# Design review: a minibinder against a Skp1-related protein

The target was a Skp1-related protein from Caenorhabditis.

Target sequence: MNTTYAAQADDRHTNYIIQTLNGDQFKVTFKILGQSITFANAISKNHSESTPIRVPQIDTPTMEKVLEWCSRHKDDAPYNMNRKNKRPLVLPRWDKAFFDDMSSQQLFDVLSAVTHLKIPKLMDYMCKIIGTFASKKTSEDLKLLFEDNEGAGPASDQPGPSTA

Starting binder sequence: DEEEEEKEFVRSKIETLVEEFKRNGMSKEEQKEFMYSLFDRFFERRGEFLSKERLERIKKFFKPLIEELLK

Backbone model:
């Protein structure tokens, strides 16, 4: 009997290889990767365990942060992103520290990565962080969100180097 | 289609973010200003990896959606 659906029925300890923009490879269990809809879909298409899943949209430092989060949360209860009634999130202490350790550039890099990888719980946590920063409007909170942008205003549309 | 899946995921998360703005008491004007600034920075980042045509399609899709959600 399958313990999960066939597309997601791989042994949770099965390792897959992901390859970043920089060409670095990470050998990661499905238990970790399955939190990403994008990785789960790639694996369900009969992806070989030995062939890297290439992710040229995400550089190595950013992927490391995403995988750190996913590894910390690999034992969480399944997250249902399609529930209508989303109760307010309370970020656990570890997650607060995880985001507090990021520069604003790292935060945007991770946001872009999570959008591509479609990690629902991480994205909802990031929406909470972003919403909190936007509402408090303190210099410290705005610095966490916009410090690395060149330009005068935190919410301003500002061109600048942002590539990893 | 991965582009359509990304659009639906992002749409869902815009709705989530607007709910957080409301919970935090932001005015509609504050929500709109912040959302457009966030989206402009996000599109700048994504534009490094997308064709100009695809980027413009995505902008044309999301800007009216933001206006509707913050109406």
């Amino acid at each position: 009997m399958n313990t999960t659906y066939a597309a997601q029925a791989d042994d949770r300890h099965t390792n897959y290889i992901i390859q970043t923009l920089n060409g670095d490879q990470f050998k990661v269990t499905f238990k970790i990767l399955g939190q990403s809809i994008t990785f789960a879909n790639a694996i369900s298409k009969n992806h070989s365990e030995s062939t890297p899943i290439r992710v040229p949209q995400i550089d190595t430092p950013t992927m490391e942060k995403v995988l750190e989060w996913c590894s910390r949360h690999k034992d969480d209860a399944p997250y249902n992103m399609n529930r209508k009634n989303k109760r307010p999130l309370v970020l656990p202490r570890w997650d607060k520290a995880f985001f507090d350790d990021m520069s604003s550039q790292q935060l945007f890099d991770v946001l872009s990565a999570v959008t591509h990888l479609k990690i629902p719980k991480l994205m909802d946590y990031m929406c909470k962080i972003i919403g909190t920063f936007a509402s408090k409007k303190t210099s410290e909170d705005l610095k966490l969100l916009f410090e690395d942008n060149e330009g005068a205003g935190p919410a301003s549309d500002q061109p600048g180097p942002s590539t990893a | 289609d991965e582009e359509e899946e990304e659009k639906e995921f992002v749409r869902s998360k815009i709705e989530t973010l607007v709910e957080e703005f409301k919970r935090n008491g932001m005015s509609k004007e504050e929500q709109k200003e912040f959302m457009y600034s966030l989206f402009d920075r996000f599109f700048e980042r994504r534009g490094e990896f997308l064709s100009k045509e695809r980027l413009e399609r995505i902008k044309k899709f999301f800007k009216p959606l933001i206006e509707e959600l913050l109406k």

All structures and substitution effects came from computation, and none was measured experimentally.

## Along binder helices 1 and 2

Step 1 made E6R in the binder's helix 1, where Glu6 grazed target Thr115 and Lys118. The variant scored below the starting design and was dropped. Its placement on the target was uncertain, but a positive charge near Lys118 may have been unfavorable.

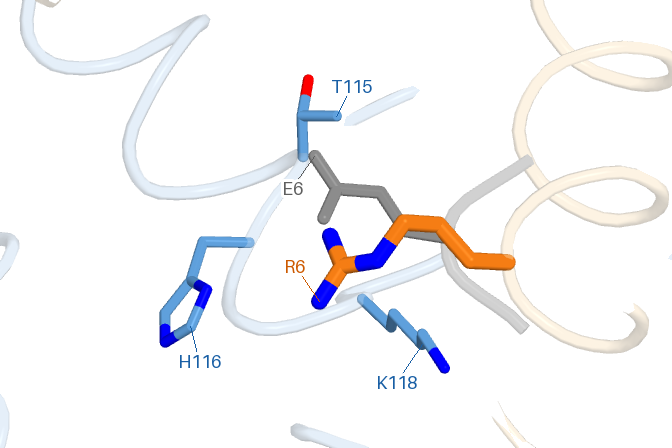
E6R near target Thr115, His116 and Lys118, with the old side chain in gray, the new one in orange and target residues in blue. The close-ups each come from a single predicted structure, whose polar contacts are dashed; only those that persist from model to model count as bonds in the text.

Step 2 tried R23Y+E33R. Binder Arg23 lay against target Pro88 and hydrogen-bonded to the Lys86 backbone, while Glu33, in helix 2, had no lasting contact. The pair was predicted to bind worse and was not kept. No reliable complex emerged, and neither substitution could be singled out.

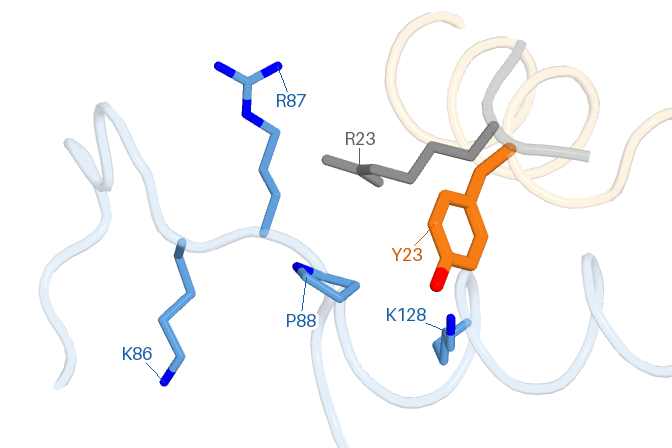
R23Y beside target Lys86, Arg87, Pro88 and Lys128.

In step 3, D40A+E44K replaced two acidic residues of helix 2, neither in regular contact with the target. The modelled interaction got weaker, so the starting design stood. The variant could not be placed reliably, and the contacts did not explain the loss.

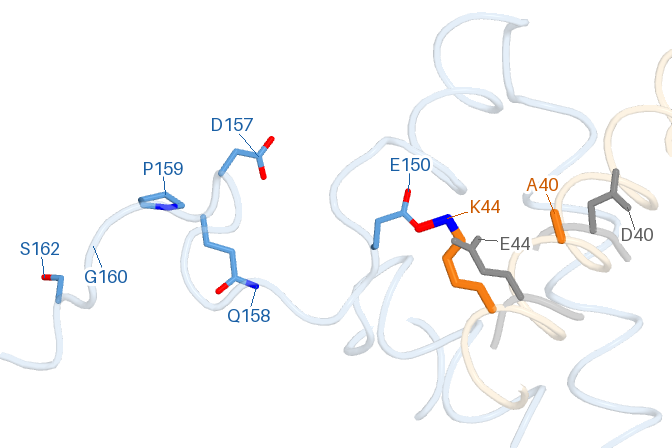
D40A+E44K with target Glu150, Asp157, Gln158 and Pro159.

Step 4, E20G, changed a helix 1 glutamate that formed a salt bridge with target Lys128. It scored below the starting design and was set aside. The binding geometry was unresolved, but glycine offers the target no side chain and may also have loosened the helix.

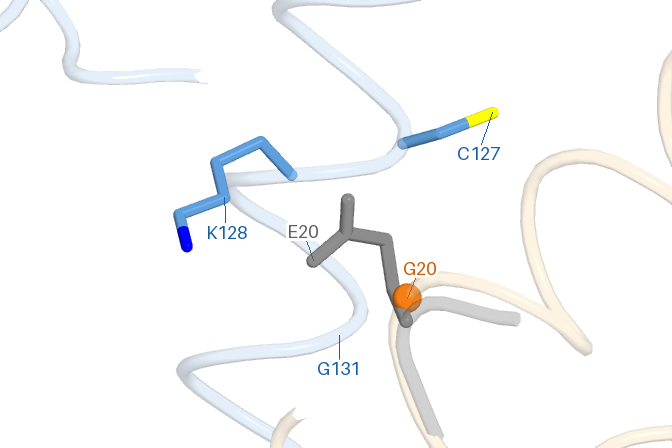
E20G, overlaid on the earlier design's pose, near target Cys127, Lys128 and Gly131.

Step 5 combined E19D+E44L. Binder Glu19 only brushed target Lys86, and Glu44 had no consistent partner. Predicted binding worsened, and both substitutions were discarded. With no dependable model of the complex, the cause remained unclear.

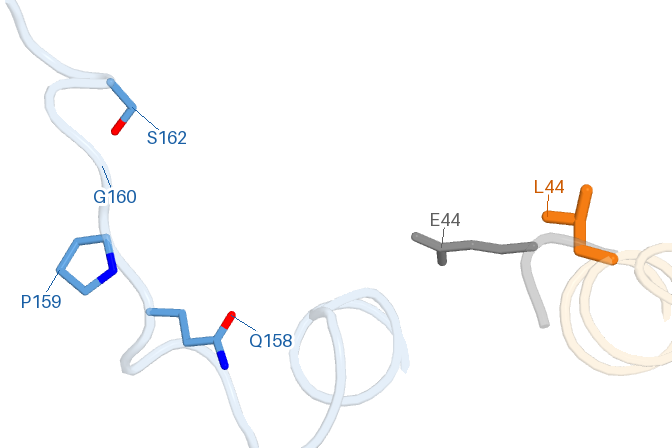
E44L with target Gln158, Pro159, Gly160 and Ser162.

Step 6 introduced E5R+L17Y in helix 1. Glu5 lightly touched target Asn41 and Lys118, while Leu17 rested against target Cys127 and Ile130. The modelled interaction weakened, leaving the starting design in place. The variant had no clear binding mode. Tyrosine may have been too bulky for the leucine's site, or arginine may have been repelled by Lys118.

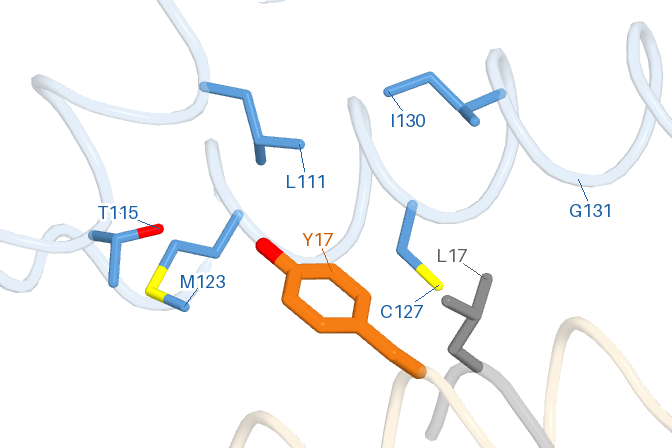
L17Y among target Leu111, Met123, Cys127 and Ile130.

## Helix 2 and the target loop at Lys137

Step 7, E30D+E33D, shortened two binder side chains. Glu30 formed a salt bridge with target Lys137, and Glu33 had no stable partner. The pair scored below the starting design and was dropped. Its placement was uncertain, though aspartate may have been too short to reach the loop.

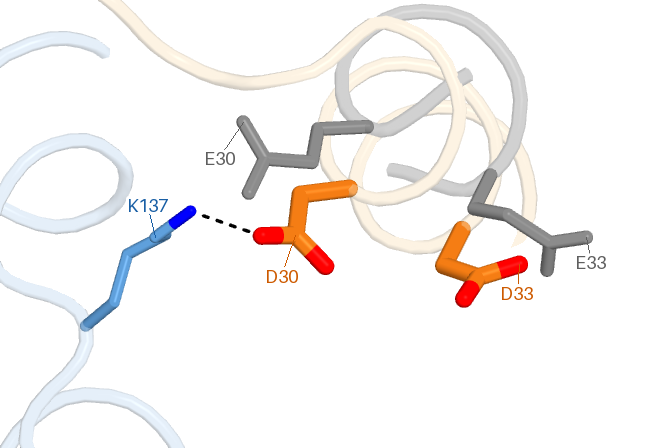
E30D+E33D with target Lys137.

Step 8 made E30K, reversing the charge of the same partner of target Lys137. This design was predicted to bind better and became the best design so far. The binder shifted, and Lys30 hydrogen-bonded to the backbone of target Ala134, Ser135 and Lys137 while lying against Leu142. Backbone carbonyls exposed at the end of a helix suit a positive group, which probably outweighed the original salt bridge.

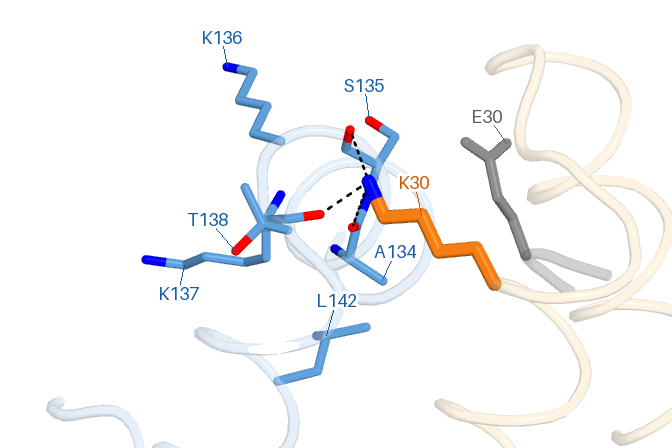
E30K beside target Ala134, Ser135, Lys137 and Leu142.

## The target helices bearing Phe108 and Met123

Step 9 tested R41L in helix 2. In the E30K design, Arg41 hydrogen-bonded to target Gln105 and leaned on Phe108 and Phe146. Predicted binding was essentially unchanged, and arginine stayed. Leucine kept the contacts with both rings, suggesting that the hydrogen bond was dispensable.

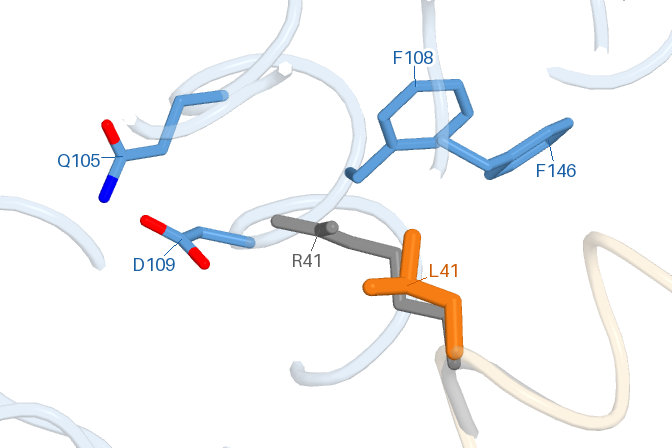
R41L near target Gln105, Phe108, Asp109 and Phe146.

Step 10 made F9I in helix 1, where Phe9 nestled against target Lys118, Pro120 and Met123. The variant scored far below the best design so far and was rejected. It could not be positioned reliably. The smaller, branched isoleucine probably failed to fill the space occupied by the flat ring.

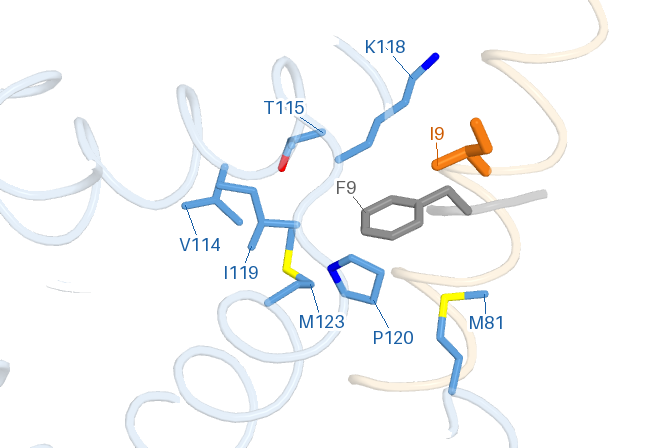
F9I among target Met81, Thr115, Lys118, Pro120 and Met123.

Step 11 paired S12F+R41K. Binder Ser12 had no persistent contact, while Arg41 still met target Gln105, Phe108 and Phe146. The modelled interaction got much stronger, and both substitutions were carried forward. Phe12 settled against target Tyr79, Met81, Pro120 and Met123, whereas Lys41 retained only Phe146. The binder shifted again, bringing its Glu5 against target Ile37, Asn41 and Lys118, and losing the salt bridges from its Lys13 and Glu20 to target Asp124 and Lys128, respectively. Covering a hydrophobic patch with the new ring was a plausible explanation, although neither substitution was tested alone.

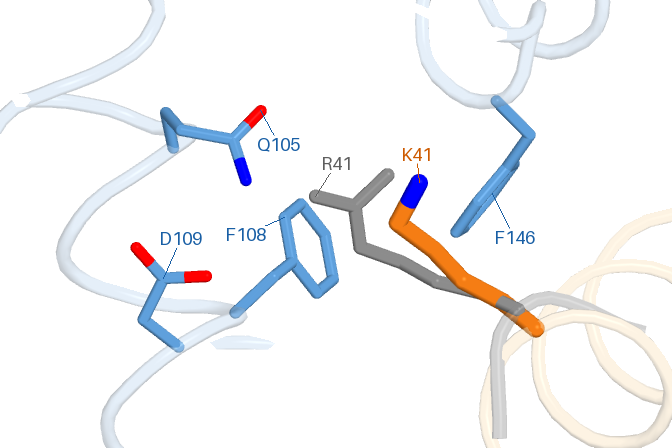
R41K with target Gln105, Phe108, Asp109 and Phe146.

Step 12 applied K13Q+R46Y. Lys13, in helix 1, touched target Leu111 and Met123 and hydrogen-bonded to Thr115; Arg46, in helix 2, hydrogen-bonded to target His116. The pair scored above the best design so far and was kept. Gln13 preserved the Thr115 bond and the Met123 contact. Tyr46 fitted against target Gln57, Ile58, Ser112 and His116 and hydrogen-bonded to the Ala113 backbone. Elsewhere, binder Glu20 regained its salt bridge and Arg45 formed one with target Asp59. Tyrosine's broad ring and polar tip may have suited this partly polar site, but its share of the gain was not isolated.

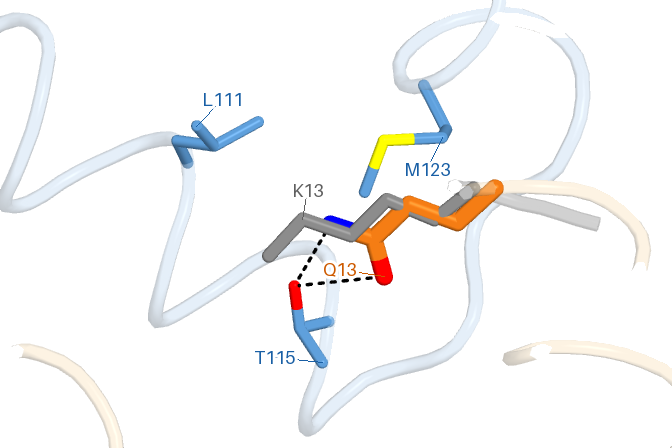
K13Q beside target Leu111, Thr115 and Met123.

Step 13 made V10I+E20N in helix 1. Val10 had no regular target contact, while Glu20 lay along target Cys127 and Lys128 and formed salt bridges with Arg87 and Lys128. Predicted binding improved, and both substitutions were adopted. Ile10 likewise had no regular partner, and Asn20 stayed against Cys127 and Lys128 without the bridges. Binder Glu6 gained a salt bridge to target Lys118, and binder Arg23 met Pro88 and no longer sat near the like-charged Lys128, although binder Glu19 lost its bridge to Arg87. Together with E20G, this suggested that position 20 needed a side chain more than a charge.

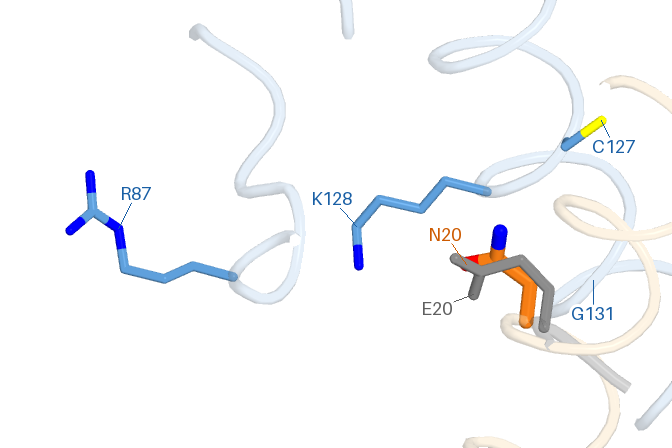
E20N near target Arg87, Cys127, Lys128 and Gly131.

Step 14 tried Q13N+R54A. Binder Gln13 hydrogen-bonded to target Thr115 and touched Met123, and Arg54, in helix 3, sat near the positive charge of target Lys118. The variant was predicted to bind far worse and was dropped. Asn13 kept Met123 but lost the hydrogen bond, Ala54 made no lasting contact, and binder Tyr46 lost touch with target Ile58. Since lysine and glutamine both reached Thr115, asparagine was probably too short, though R54A may also have contributed.

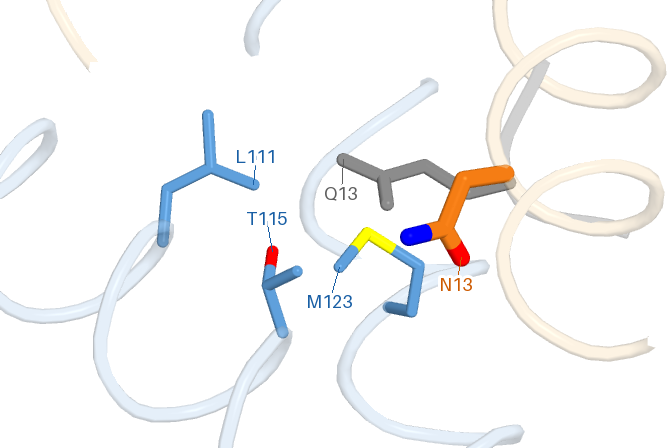
Q13N with target Leu111, Thr115 and Met123.

## The edges near target Ile37 and Gln57

Step 15 made E5I early in helix 1, where Glu5 contacted target Ile37 and hydrogen-bonded to Asn41. It scored about level with the best design so far and was not adopted. Ile5 kept only the Ile37 contact, so the hydrogen bond apparently added little.

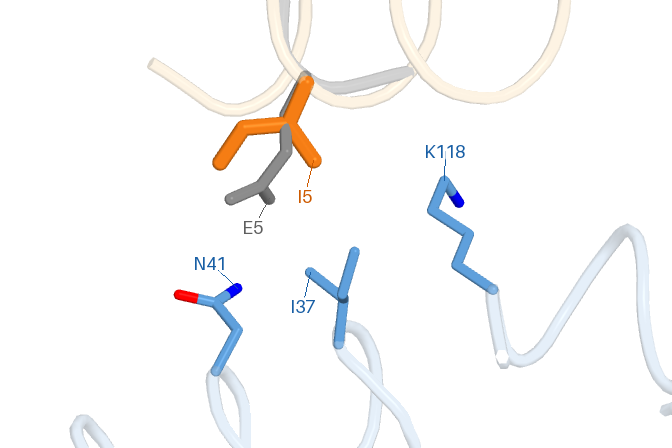
E5I near target Ile37, Asn41 and Lys118.

Step 16, E5L, replaced the same neighbor of target Ile37 and Asn41. The modelled interaction hardly changed, and glutamate remained. Leu5 only skimmed both residues, again suggesting that little depended on these contacts.

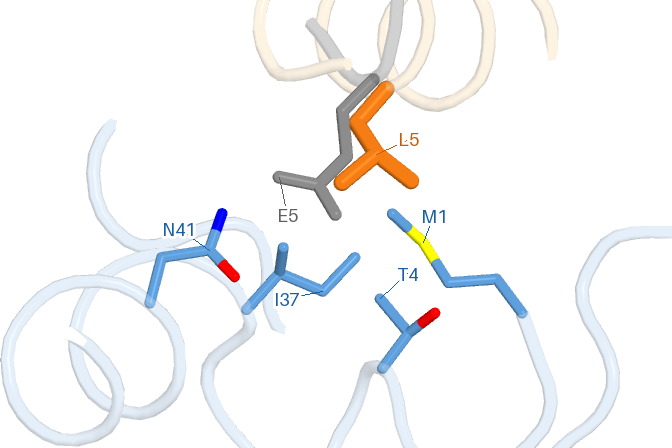
E5L with target Met1, Thr4, Ile37 and Asn41.

Step 17 combined Y46H+F49E in helix 2. Tyr46 touched target Gln57, Ile58, Ser112 and His116 and bonded to the Ala113 backbone, while Phe49 covered target Pro56 and Gln57. The pair was predicted to bind worse and was not kept. His46 hydrogen-bonded to Ser112 and the Gln57 backbone but lost Ile58, Ala113 and His116. Glu49 kept its neighbors and added a backbone hydrogen bond to Gln57. The new polar contacts seemingly did not make up for the larger, more hydrophobic rings, though the two effects could not be separated.

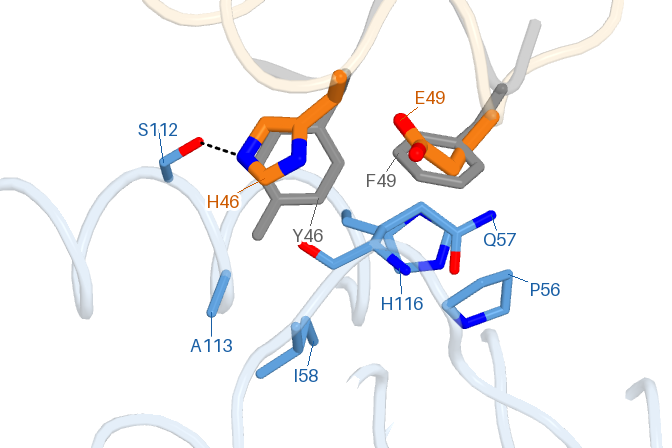
Y46H+F49E among target Pro56, Gln57, Ile58, Ser112, Ala113 and His116.

## The interface as a whole

The best design overall came from step 13 and carried V10I+S12F+K13Q+E20N+E30K+R41K+R46Y. It scored far above the starting design, and its interface was predicted with confidence.

Final binder sequence: DEEEEEKEFIRFQIETLVENFKRNGMSKEKQKEFMYSLFDKFFERYGEFLSKERLERIKKFFKPLIEELLK

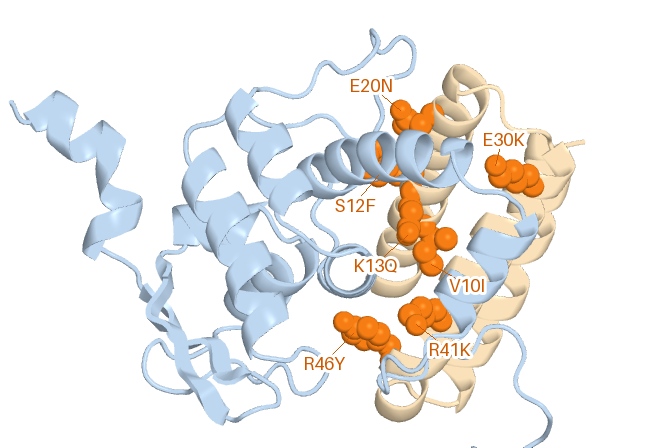
The final complex, with the target in pale blue, the binder in pale orange and side chains that differ from the start as orange spheres.

On binder helix 1, the predictions favored phenylalanines at positions 9 and 12 against target Met81, Pro120 and Met123, and a polar residue at 13 long enough to reach Thr115. Leucine at 17 and asparagine at 20 covered the surface around target Cys127. On helix 2, they favored lysine at 30 for the target backbone near Ser135, and tyrosine at 46 between target Gln57 and His116. Binder Phe34, Leu38 and Phe42 supplied further nonpolar contact but were never varied. The evidence was most direct for Phe9 and Lys30, since the other preferences rested largely on paired substitutions.

Positions 5 and 41 tolerated aliphatic residues without predicted gain. The predictions argued against isoleucine at 9, glycine at 20 and arginine at 6, and, less certainly, against shorter side chains at 13 and 30, tyrosine at 17, and smaller polar replacements for the rings at 46 and 49.